A binder for this site on the quinol monooxygenase YgiN from Flavobacterium has two chemical jobs to do at once. It must fit against a helix that mixes greasy side chains with charged lysines, and it must meet a neighbouring loop and strand, whose polar backbone groups need partners wherever water is displaced.

The target sequence is: MNKTINLRVKRDVDRDIELKILKLKGSLITKGYTEIIHIADENEDFYLNSFSTSPDHKKEAEDFILDYISNNNLADTITLVSTKN

The starting design, a helical minibinder of 93 residues, is: SRRERDERFRKLFRKKLLEIKKEYPKIPLEEEDIQELIEAYASGKGLEIFQRVIKRLRERHKRVYPGEPLDEDEFPEFMGAINDAYDVVMRLL

Backbone model:
């Protein structure tokens, strides 16, 4: 029933960008979309960050993430990865 | 052993929480909060306790720094830092 949301996050970013990433992840938790975000290595350039959320929250969480990426000019840093069904 | 892994988790996570406390000096993280966070993450019952700790920190900040708004970036950044610290510690066990 829960849905998975995946974020591809660039490695080796400067501190200002790192703080924006932390703020995004913390906001997903404070808004109640998830309790924890898992971090895995994807390759040498990117981490994969993933979390589960309820079906009712998935669209809202994805919209928040996309707005955040746009408003903070993070398109080169964070990608919302679509899960094929 | 399970006891040894639990003791190692608690030691490492406490160390990370103290580092985070140093980075966010306006968030009044006290020993009680640190112990609750350690217990919440060790037990896997994080969200309710995490939200309770955050509420308490906001109230304490308002009391300690009246008239100073807590930067809304600090609480999300702080929570993201804790999330990342938990994941790092779990990878080391």
């Amino acid at each position: 029933m829960n849905k998975t949301i995946n974020l591809r996050v660039k490695r080796d970013v400067d501190r200002d960008i790192e703080l924006k990433i932390l703020k995004l992840k913390g906001s997903l938790i404070t808004k109640g979309y998830t309790e924890i975000i898992h971090i895995a290595d994807e390759n040498e350039d990117f981490y994969l960050n993933s979390f589960s959320t309820s079906p009712d929250h998935k669209k809202e969480a994805e919209d928040f993430i996309l707005d955040y990426i746009s408003n903070n000019n993070l398109a080169d840093t964070i990608t919302l990865v679509s899960t094929k069904n | 052993s399970r006891r040894e892994r639990d003791e190692r988790f608690r030691k490492l996570f406490r160390k990370k929480l103290l580092e985070i406390k140093k980075e966010y000096p306006k968030i009044p993280l006290e020993e009680e909060d640190i112990q609750e966070l350690i217990e919440a993450y060790a037990s896997g019952k994080g969200l309710e306790i995490f939200q309770r700790v955050i509420k308490r920190l906001r109230e304490r900040h308002k009391r300690v720094y009246p008239g100073e708004p807590l930067d809304e970036d600090e609480f999300p950044e702080f929570m993201g830092a804790i999330n990342d610290a938990y994941d790092v510690v779990m990878r080391l066990l």

All the structures and binding effects described here come from computation, and none from measurement. Each variant is built on the best design so far, called the incumbent, and is compared with it. Substitutions always refer to the binder.

## Variant 1: D73E + E77Q

Q: On the binder's fourth helix, Asp73 forms a salt bridge with the target's Lys23, while Glu77 lies against that lysine and the target's Leu19. What happens when D73E + E77Q lengthens one acid and neutralises the other?

A: The modelled interaction stays about the same, and the starting design remains the incumbent. Glu73 makes no lasting contact, while Gln77 keeps both of its neighbours. This suggests that neither the salt bridge nor the charge at position 77 is essential.

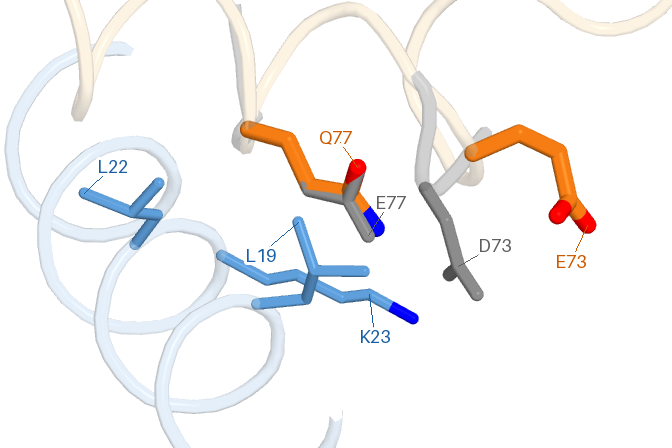
D73E + E77Q near target residues Leu19, Leu22 and Lys23, with old side chains in gray, new ones in orange and target residues in blue. Throughout, dashed lines are the polar contacts of just the one model drawn; the text goes by what most predictions agree on, which may be fewer bonds.

## Variant 2: P76F

Q: Pro76, also in the fourth helix, touches the target's Lys23. How does the binder fare with the aromatic ring of P76F?

A: The modelled interaction gets stronger, and P76F is carried forward. Phe76 spreads across the target's Lys23, Gly26, Ser27 and Thr30. Nearby contacts shift, and the binder's Gln51 gains a hydrogen bond to the target backbone at Ile29. The ring need not be the cause: proline lacks a backbone NH and constrains a helix, so simply replacing it may let this segment sit better.

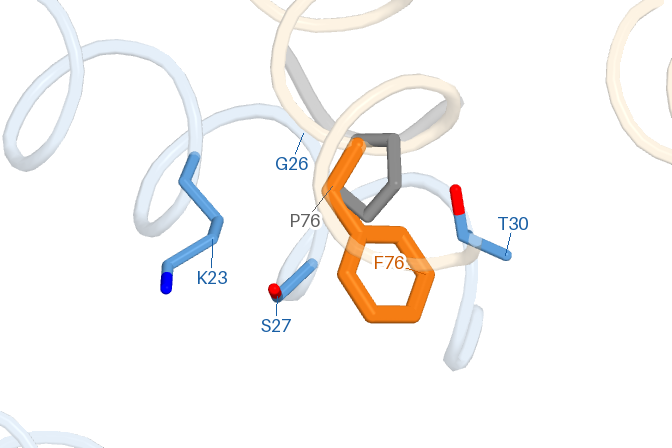
P76F beside target residues Lys23, Gly26, Ser27 and Thr30.

## Variant 3: Q51N

Q: Gln51 reaches from the third helix to make that hydrogen bond with the target's Ile29. What does Q51N do by holding the same amide on a shorter arm?

A: It makes the modelled interaction weaker, so Gln51 stays. Asn51 has no stable partner on the target, and neighbouring contacts change, with the binder's Ile54 leaving target Thr30 and its Met79 leaving target Gly26. That wider disturbance, perhaps related to asparagine's poor fit in helices, may matter more than the missing bond.

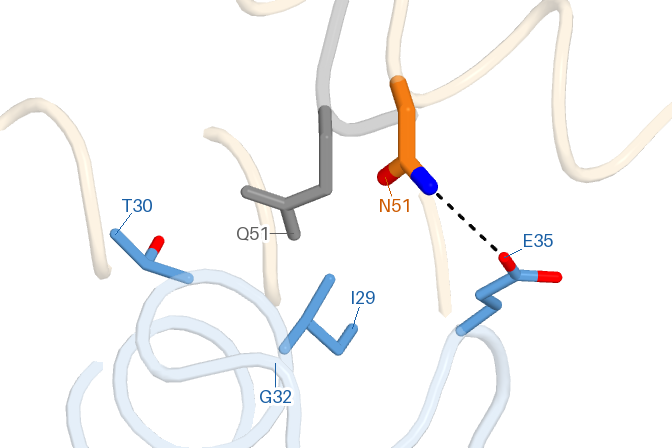
Q51N with target residues Ile29, Thr30, Gly32 and Glu35.

## Variant 4: F50Y + R91Q

Q: Phe50, in the third helix, rests on the target's Glu35. Arg91, in the fourth, hydrogen-bonds to the target backbone at Ile39 and pairs with target Asp41. What follows from F50Y + R91Q?

A: The modelled interaction gets weaker, and neither substitution is kept. Tyr50 touches the target's Ile29 and Glu35 and bonds to the latter's backbone, while Gln91 loses its hold on the strand. The cost could come from accommodating a hydroxyl, from losing the arginine, or from both, since the pair cannot be separated here.

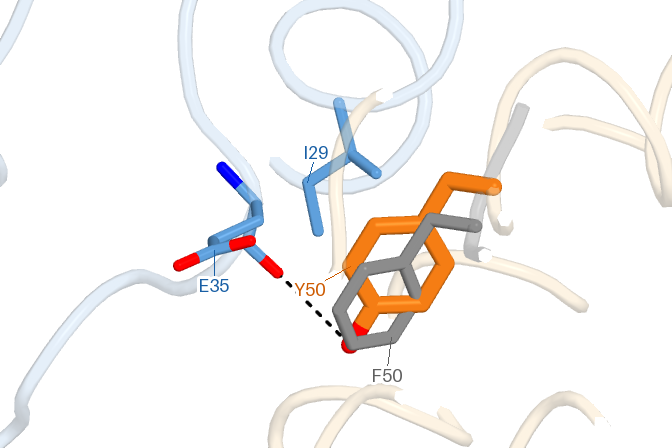
F50Y next to target residues Ile29 and Glu35.

## Variant 5: F76H

Q: Phe76 covers Lys23, Gly26, Ser27 and Thr30 on the target helix. What is the effect of F76H, which supplies a smaller, polar ring?

A: Little changes in the modelled interaction, and Phe76 is retained. His76 covers the same residues and adds a hydrogen bond to the target's Ser27. Apparently this patch does not insist on a hydrophobic partner.

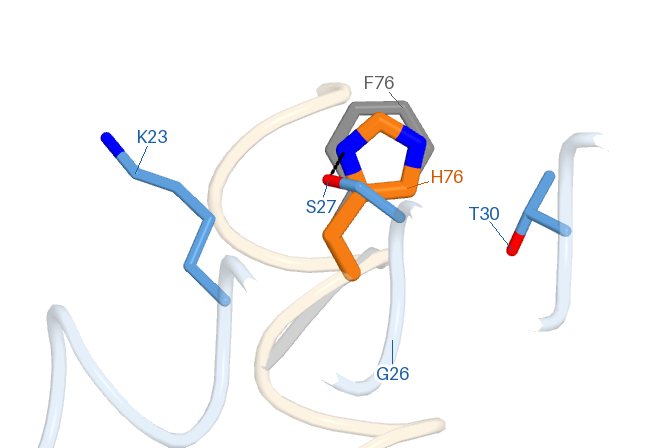
F76H with target residues Lys23, Gly26, Ser27 and Thr30.

## Variant 6: A81T

Q: Ala81, in the fourth helix, only grazes the target's Leu22. What comes of A81T, which introduces a branched side chain bearing a hydroxyl?

A: A stronger modelled interaction results, and A81T joins P76F in the incumbent. Thr81 still only grazes that leucine, so the contacts do not explain the gain.

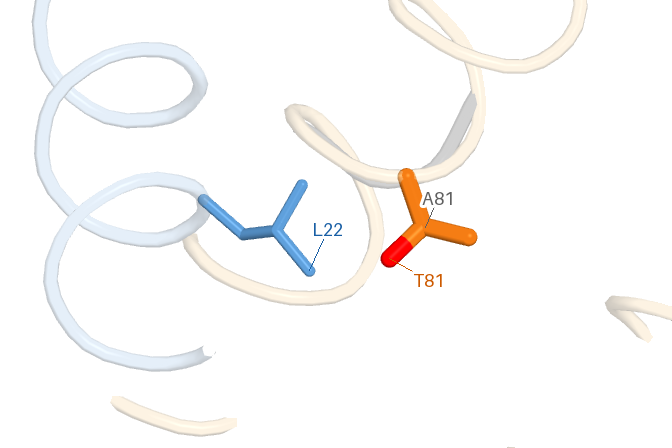
A81T near target residue Leu22.

## Variant 7: E77D

Q: Glu77 lies against the target's Leu19 and Lys23. What if E77D keeps its charge but removes a methylene group?

A: The modelled interaction weakens, and the incumbent keeps Glu77. Asp77 forms a salt bridge with target Lys23 but no longer reaches Leu19. The binder's Asp73 loses its own bridge to that lysine, and its Leu47 loses a backbone hydrogen bond with target Glu35. Because glutamine is tolerated here in variant 1, length probably matters more than charge.

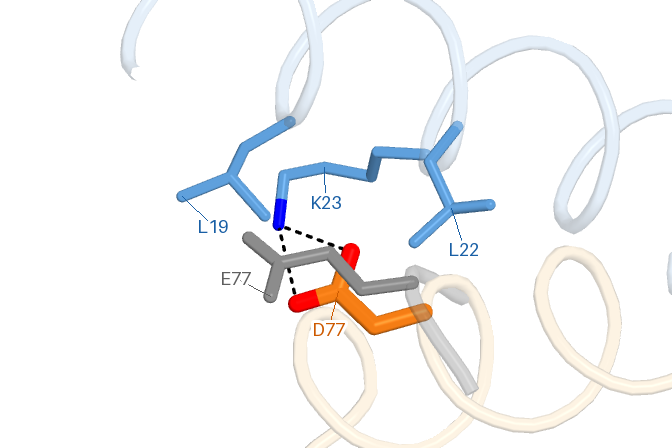
E77D beside target residues Leu19, Leu22 and Lys23.

## Variant 8: F76N + R91I

Q: Phe76 sits on the target helix, and Arg91 engages the target's Ile39 and Asp41. How does F76N + R91I compare, with a small amide at one position and a hydrocarbon at the other?

A: The modelled interaction is about level, so the incumbent stands. Asn76 hydrogen-bonds to the target's Ser27 and Thr30. Ile91 finds no steady partner, but the binder's Asp87 now bonds to the target backbone at Ile39. The arginine seems replaceable in this setting, though gains and losses may be cancelling.

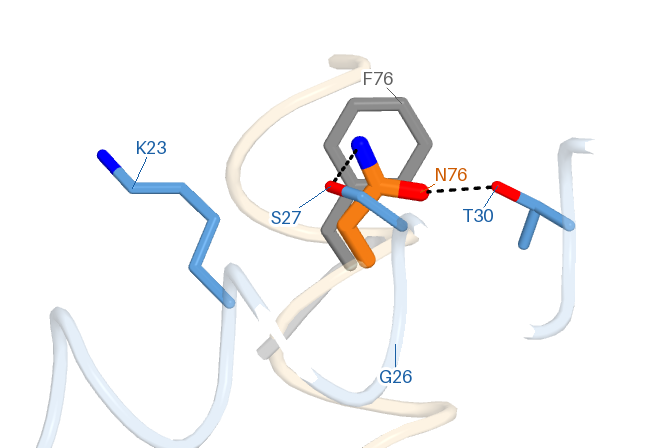
F76N among target residues Lys23, Gly26, Ser27 and Thr30.

## Variant 9: F76A

Q: The Phe76 ring spans the target helix from Lys23 to Thr30. What happens when F76A cuts it back to a methyl group?

A: There is no clear change in the modelled interaction, and Phe76 stays. Ala76 still touches the target's Lys23, Gly26 and Ser27, while the binder's Met79 takes up target Thr30. With alanine and histidine each matching phenylalanine, the earlier gain most likely comes from removing proline.

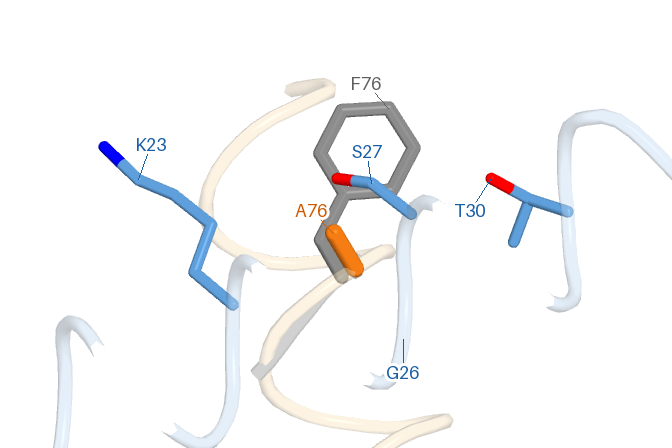
F76A facing target residues Lys23, Gly26, Ser27 and Thr30.

## Variant 10: N83T

Q: Asn83, midway along the fourth helix, nestles against the target's Ile29 and Ile37 and hydrogen-bonds to the Ile37 backbone. What does N83T bring by exchanging the amide for a branched alcohol?

A: The modelled interaction gets weaker, and Asn83 remains. Thr83 bonds to the target backbone at both Glu35 and Ile37, but its packing moves from Ile37 to target Lys25. Among other shifts, the binder's Asp84 leaves target Leu22 and its Arg91 loses the salt bridge. Asparagine's shape may suit this spot in a way that extra hydrogen bonds cannot replace.

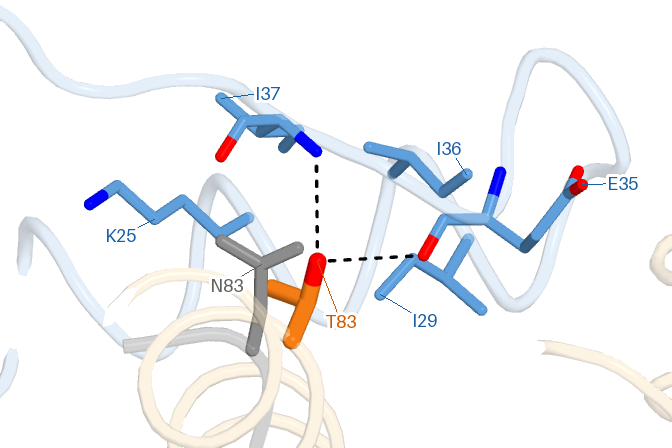
N83T with target residues Lys25, Ile29, Glu35, Ile36 and Ile37.

## Variant 11: G80D

Q: Gly80, in the fourth helix, lightly brushes the target's Leu22, Lys25 and Gly26. What is the result when G80D places an acid near that lysine?

A: The modelled interaction becomes far weaker, and Gly80 is kept. No reliable bound arrangement emerges, so new contacts cannot be assigned. Glycine probably lets the two helices approach closely, leaving too little room for a charged side chain and the water it needs.

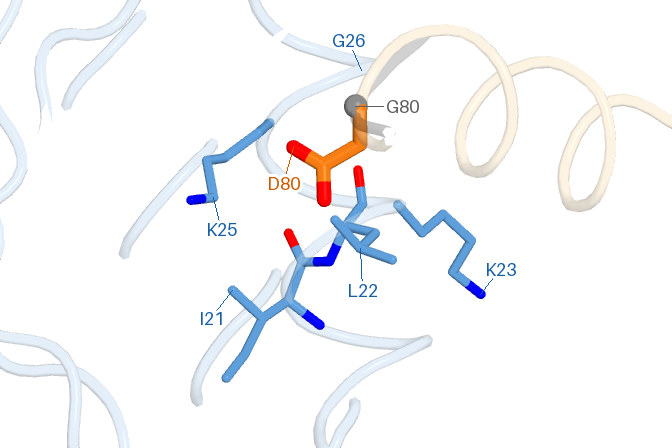
G80D laid onto the incumbent's pose, with target residues Ile21, Leu22, Lys23, Lys25 and Gly26.

## Variant 12: D87M

Q: Asp87, further along the fourth helix, leans on the target's Ile39. How does the flexible, nonpolar side chain of D87M compare?

A: The modelled interaction holds roughly steady, and the substitution is not adopted. Met87 touches the target's His38 as well as Ile39, which suggests that extra packing alone earns little here.

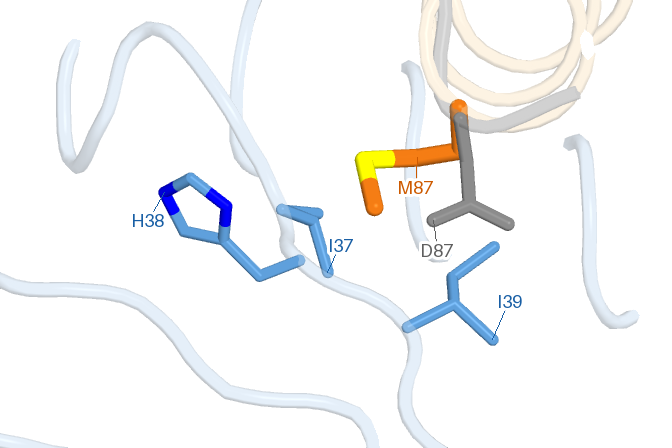
D87M alongside target residues Ile37, His38 and Ile39.

## Variant 13: F50I + D87N

Q: Phe50 meets the target loop at Glu35, and Asp87 meets the target strand at Ile39. What happens with F50I + D87N, which gives a smaller hydrophobe and a neutral amide?

A: The modelled interaction grows stronger, and both substitutions enter the incumbent. Ile50 keeps the contact with target Glu35. Asn87 lies against the target's His38 and Ile39 and hydrogen-bonds to the backbone of Ile37 and Ile39. The binder's Leu47 and Tyr86 also gain packing, although Leu47 loses a backbone hydrogen bond. An amide can both donate and accept hydrogen bonds, which plausibly suits an exposed backbone, but neither substitution is tested alone.

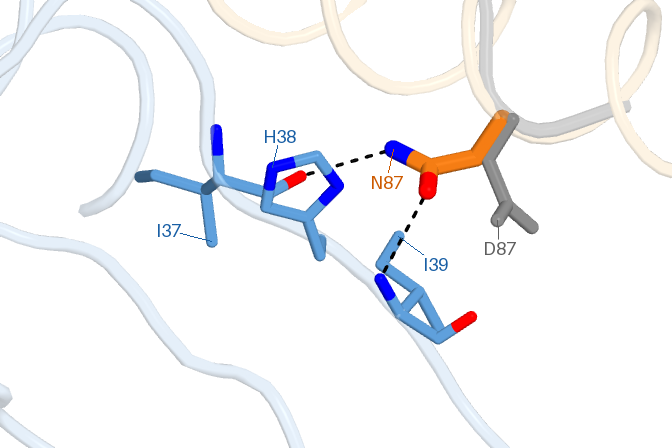
D87N alongside target residues Ile37, His38 and Ile39.

## Variant 14: Q51L

Q: Gln51 still bonds to the target backbone at Ile29. What does Q51L do by putting a hydrocarbon in its place?

A: It leaves the modelled interaction much as it is, and Gln51 stays. Leu51 gives up the bond and rests on the target's Gly32. The bond therefore looks dispensable, and its loss alone is unlikely to explain Q51N.

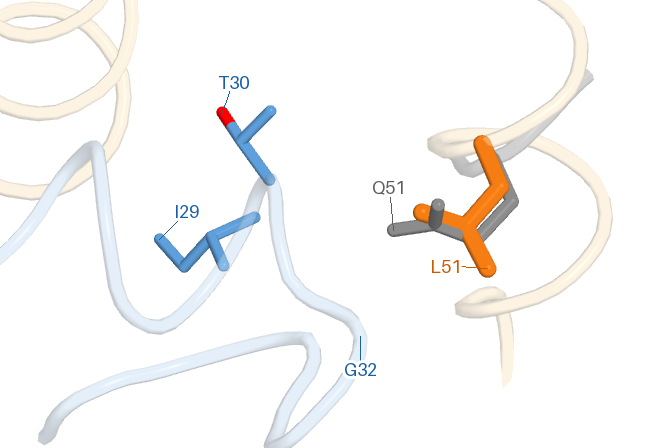
Q51L near target residues Ile29, Thr30 and Gly32.

## Variant 15: D84G

Q: Asp84, in the fourth helix, touches the target's Leu22 and forms a salt bridge with its Lys25. What follows when D84G removes the side chain?

A: The modelled interaction is essentially unchanged, and the incumbent keeps Asp84. Gly84 makes no persistent contact. The salt bridge may be worth little overall because water serves both charges nearly as well.

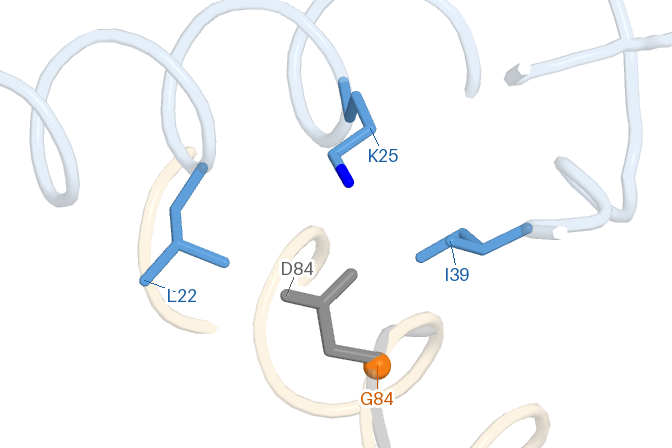
D84G with target residues Leu22, Lys25 and Ile39.

## Variant 16: Q51E

Q: Gln51 offers its amide to the backbone of the target's Ile29. What if Q51E substitutes an acid of the same length?

A: The modelled interaction comes out about even, so Gln51 is retained. Glu51 lacks the bond and only skims the target's Gly32. Glutamine, leucine and glutamate all suit helices better than asparagine does, which may account for the pattern at this position.

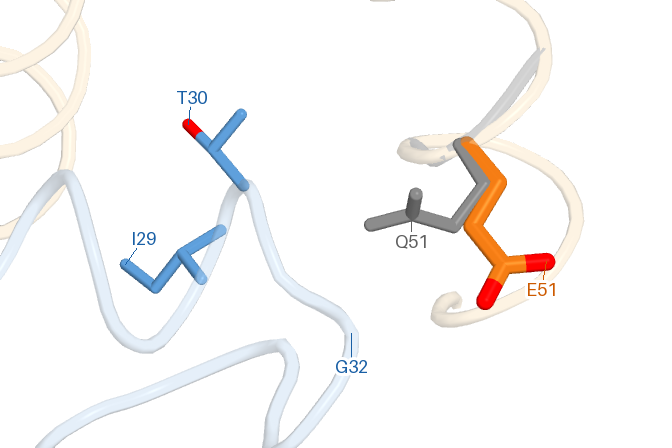
Q51E near target residues Ile29, Thr30 and Gly32.

## What this target wants

The best design carries F50I + P76F + A81T + D87N. Its modelled interaction is far stronger than that of the starting design, and its interface is predicted with confidence.

Its sequence is: SRRERDERFRKLFRKKLLEIKKEYPKIPLEEEDIQELIEAYASGKGLEIIQRVIKRLRERHKRVYPGEPLDEDEFFEFMGTINDAYNVVMRLL

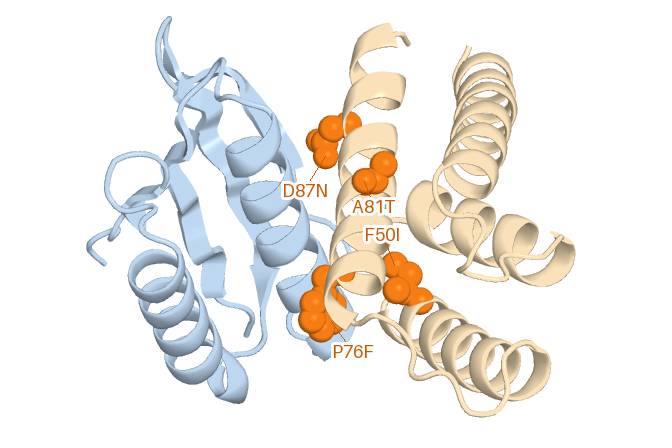
The whole final complex, with the target in pale blue, the binder in pale orange and the side chains that differ from the start as orange spheres.

The predictions favor a binder whose fourth helix lies close against the target helix and presents amides to the neighbouring backbone. At the closest approach they favor Gly80, and aspartate there is the clearest thing to avoid. Position 76 accepts large or small side chains in place of proline. Position 77 appears to need the reach of glutamate or glutamine to meet the target's Leu19. Threonine is preferred to alanine at position 81, for no evident reason.

Along the target's Ile37 to Ile39, the predictions favor asparagine over threonine at binder position 83. They also favor Asn87 together with Ile50, whereas Tyr50 together with Gln91 is disfavored. Position 51 tolerates several helix-friendly residues but not asparagine. The salt bridges from the binder's Asp73, Asp84 and Arg91 can each be lost in at least one variant with little predicted cost, so close fit and well-placed amides appear to count for more here than pairing charges.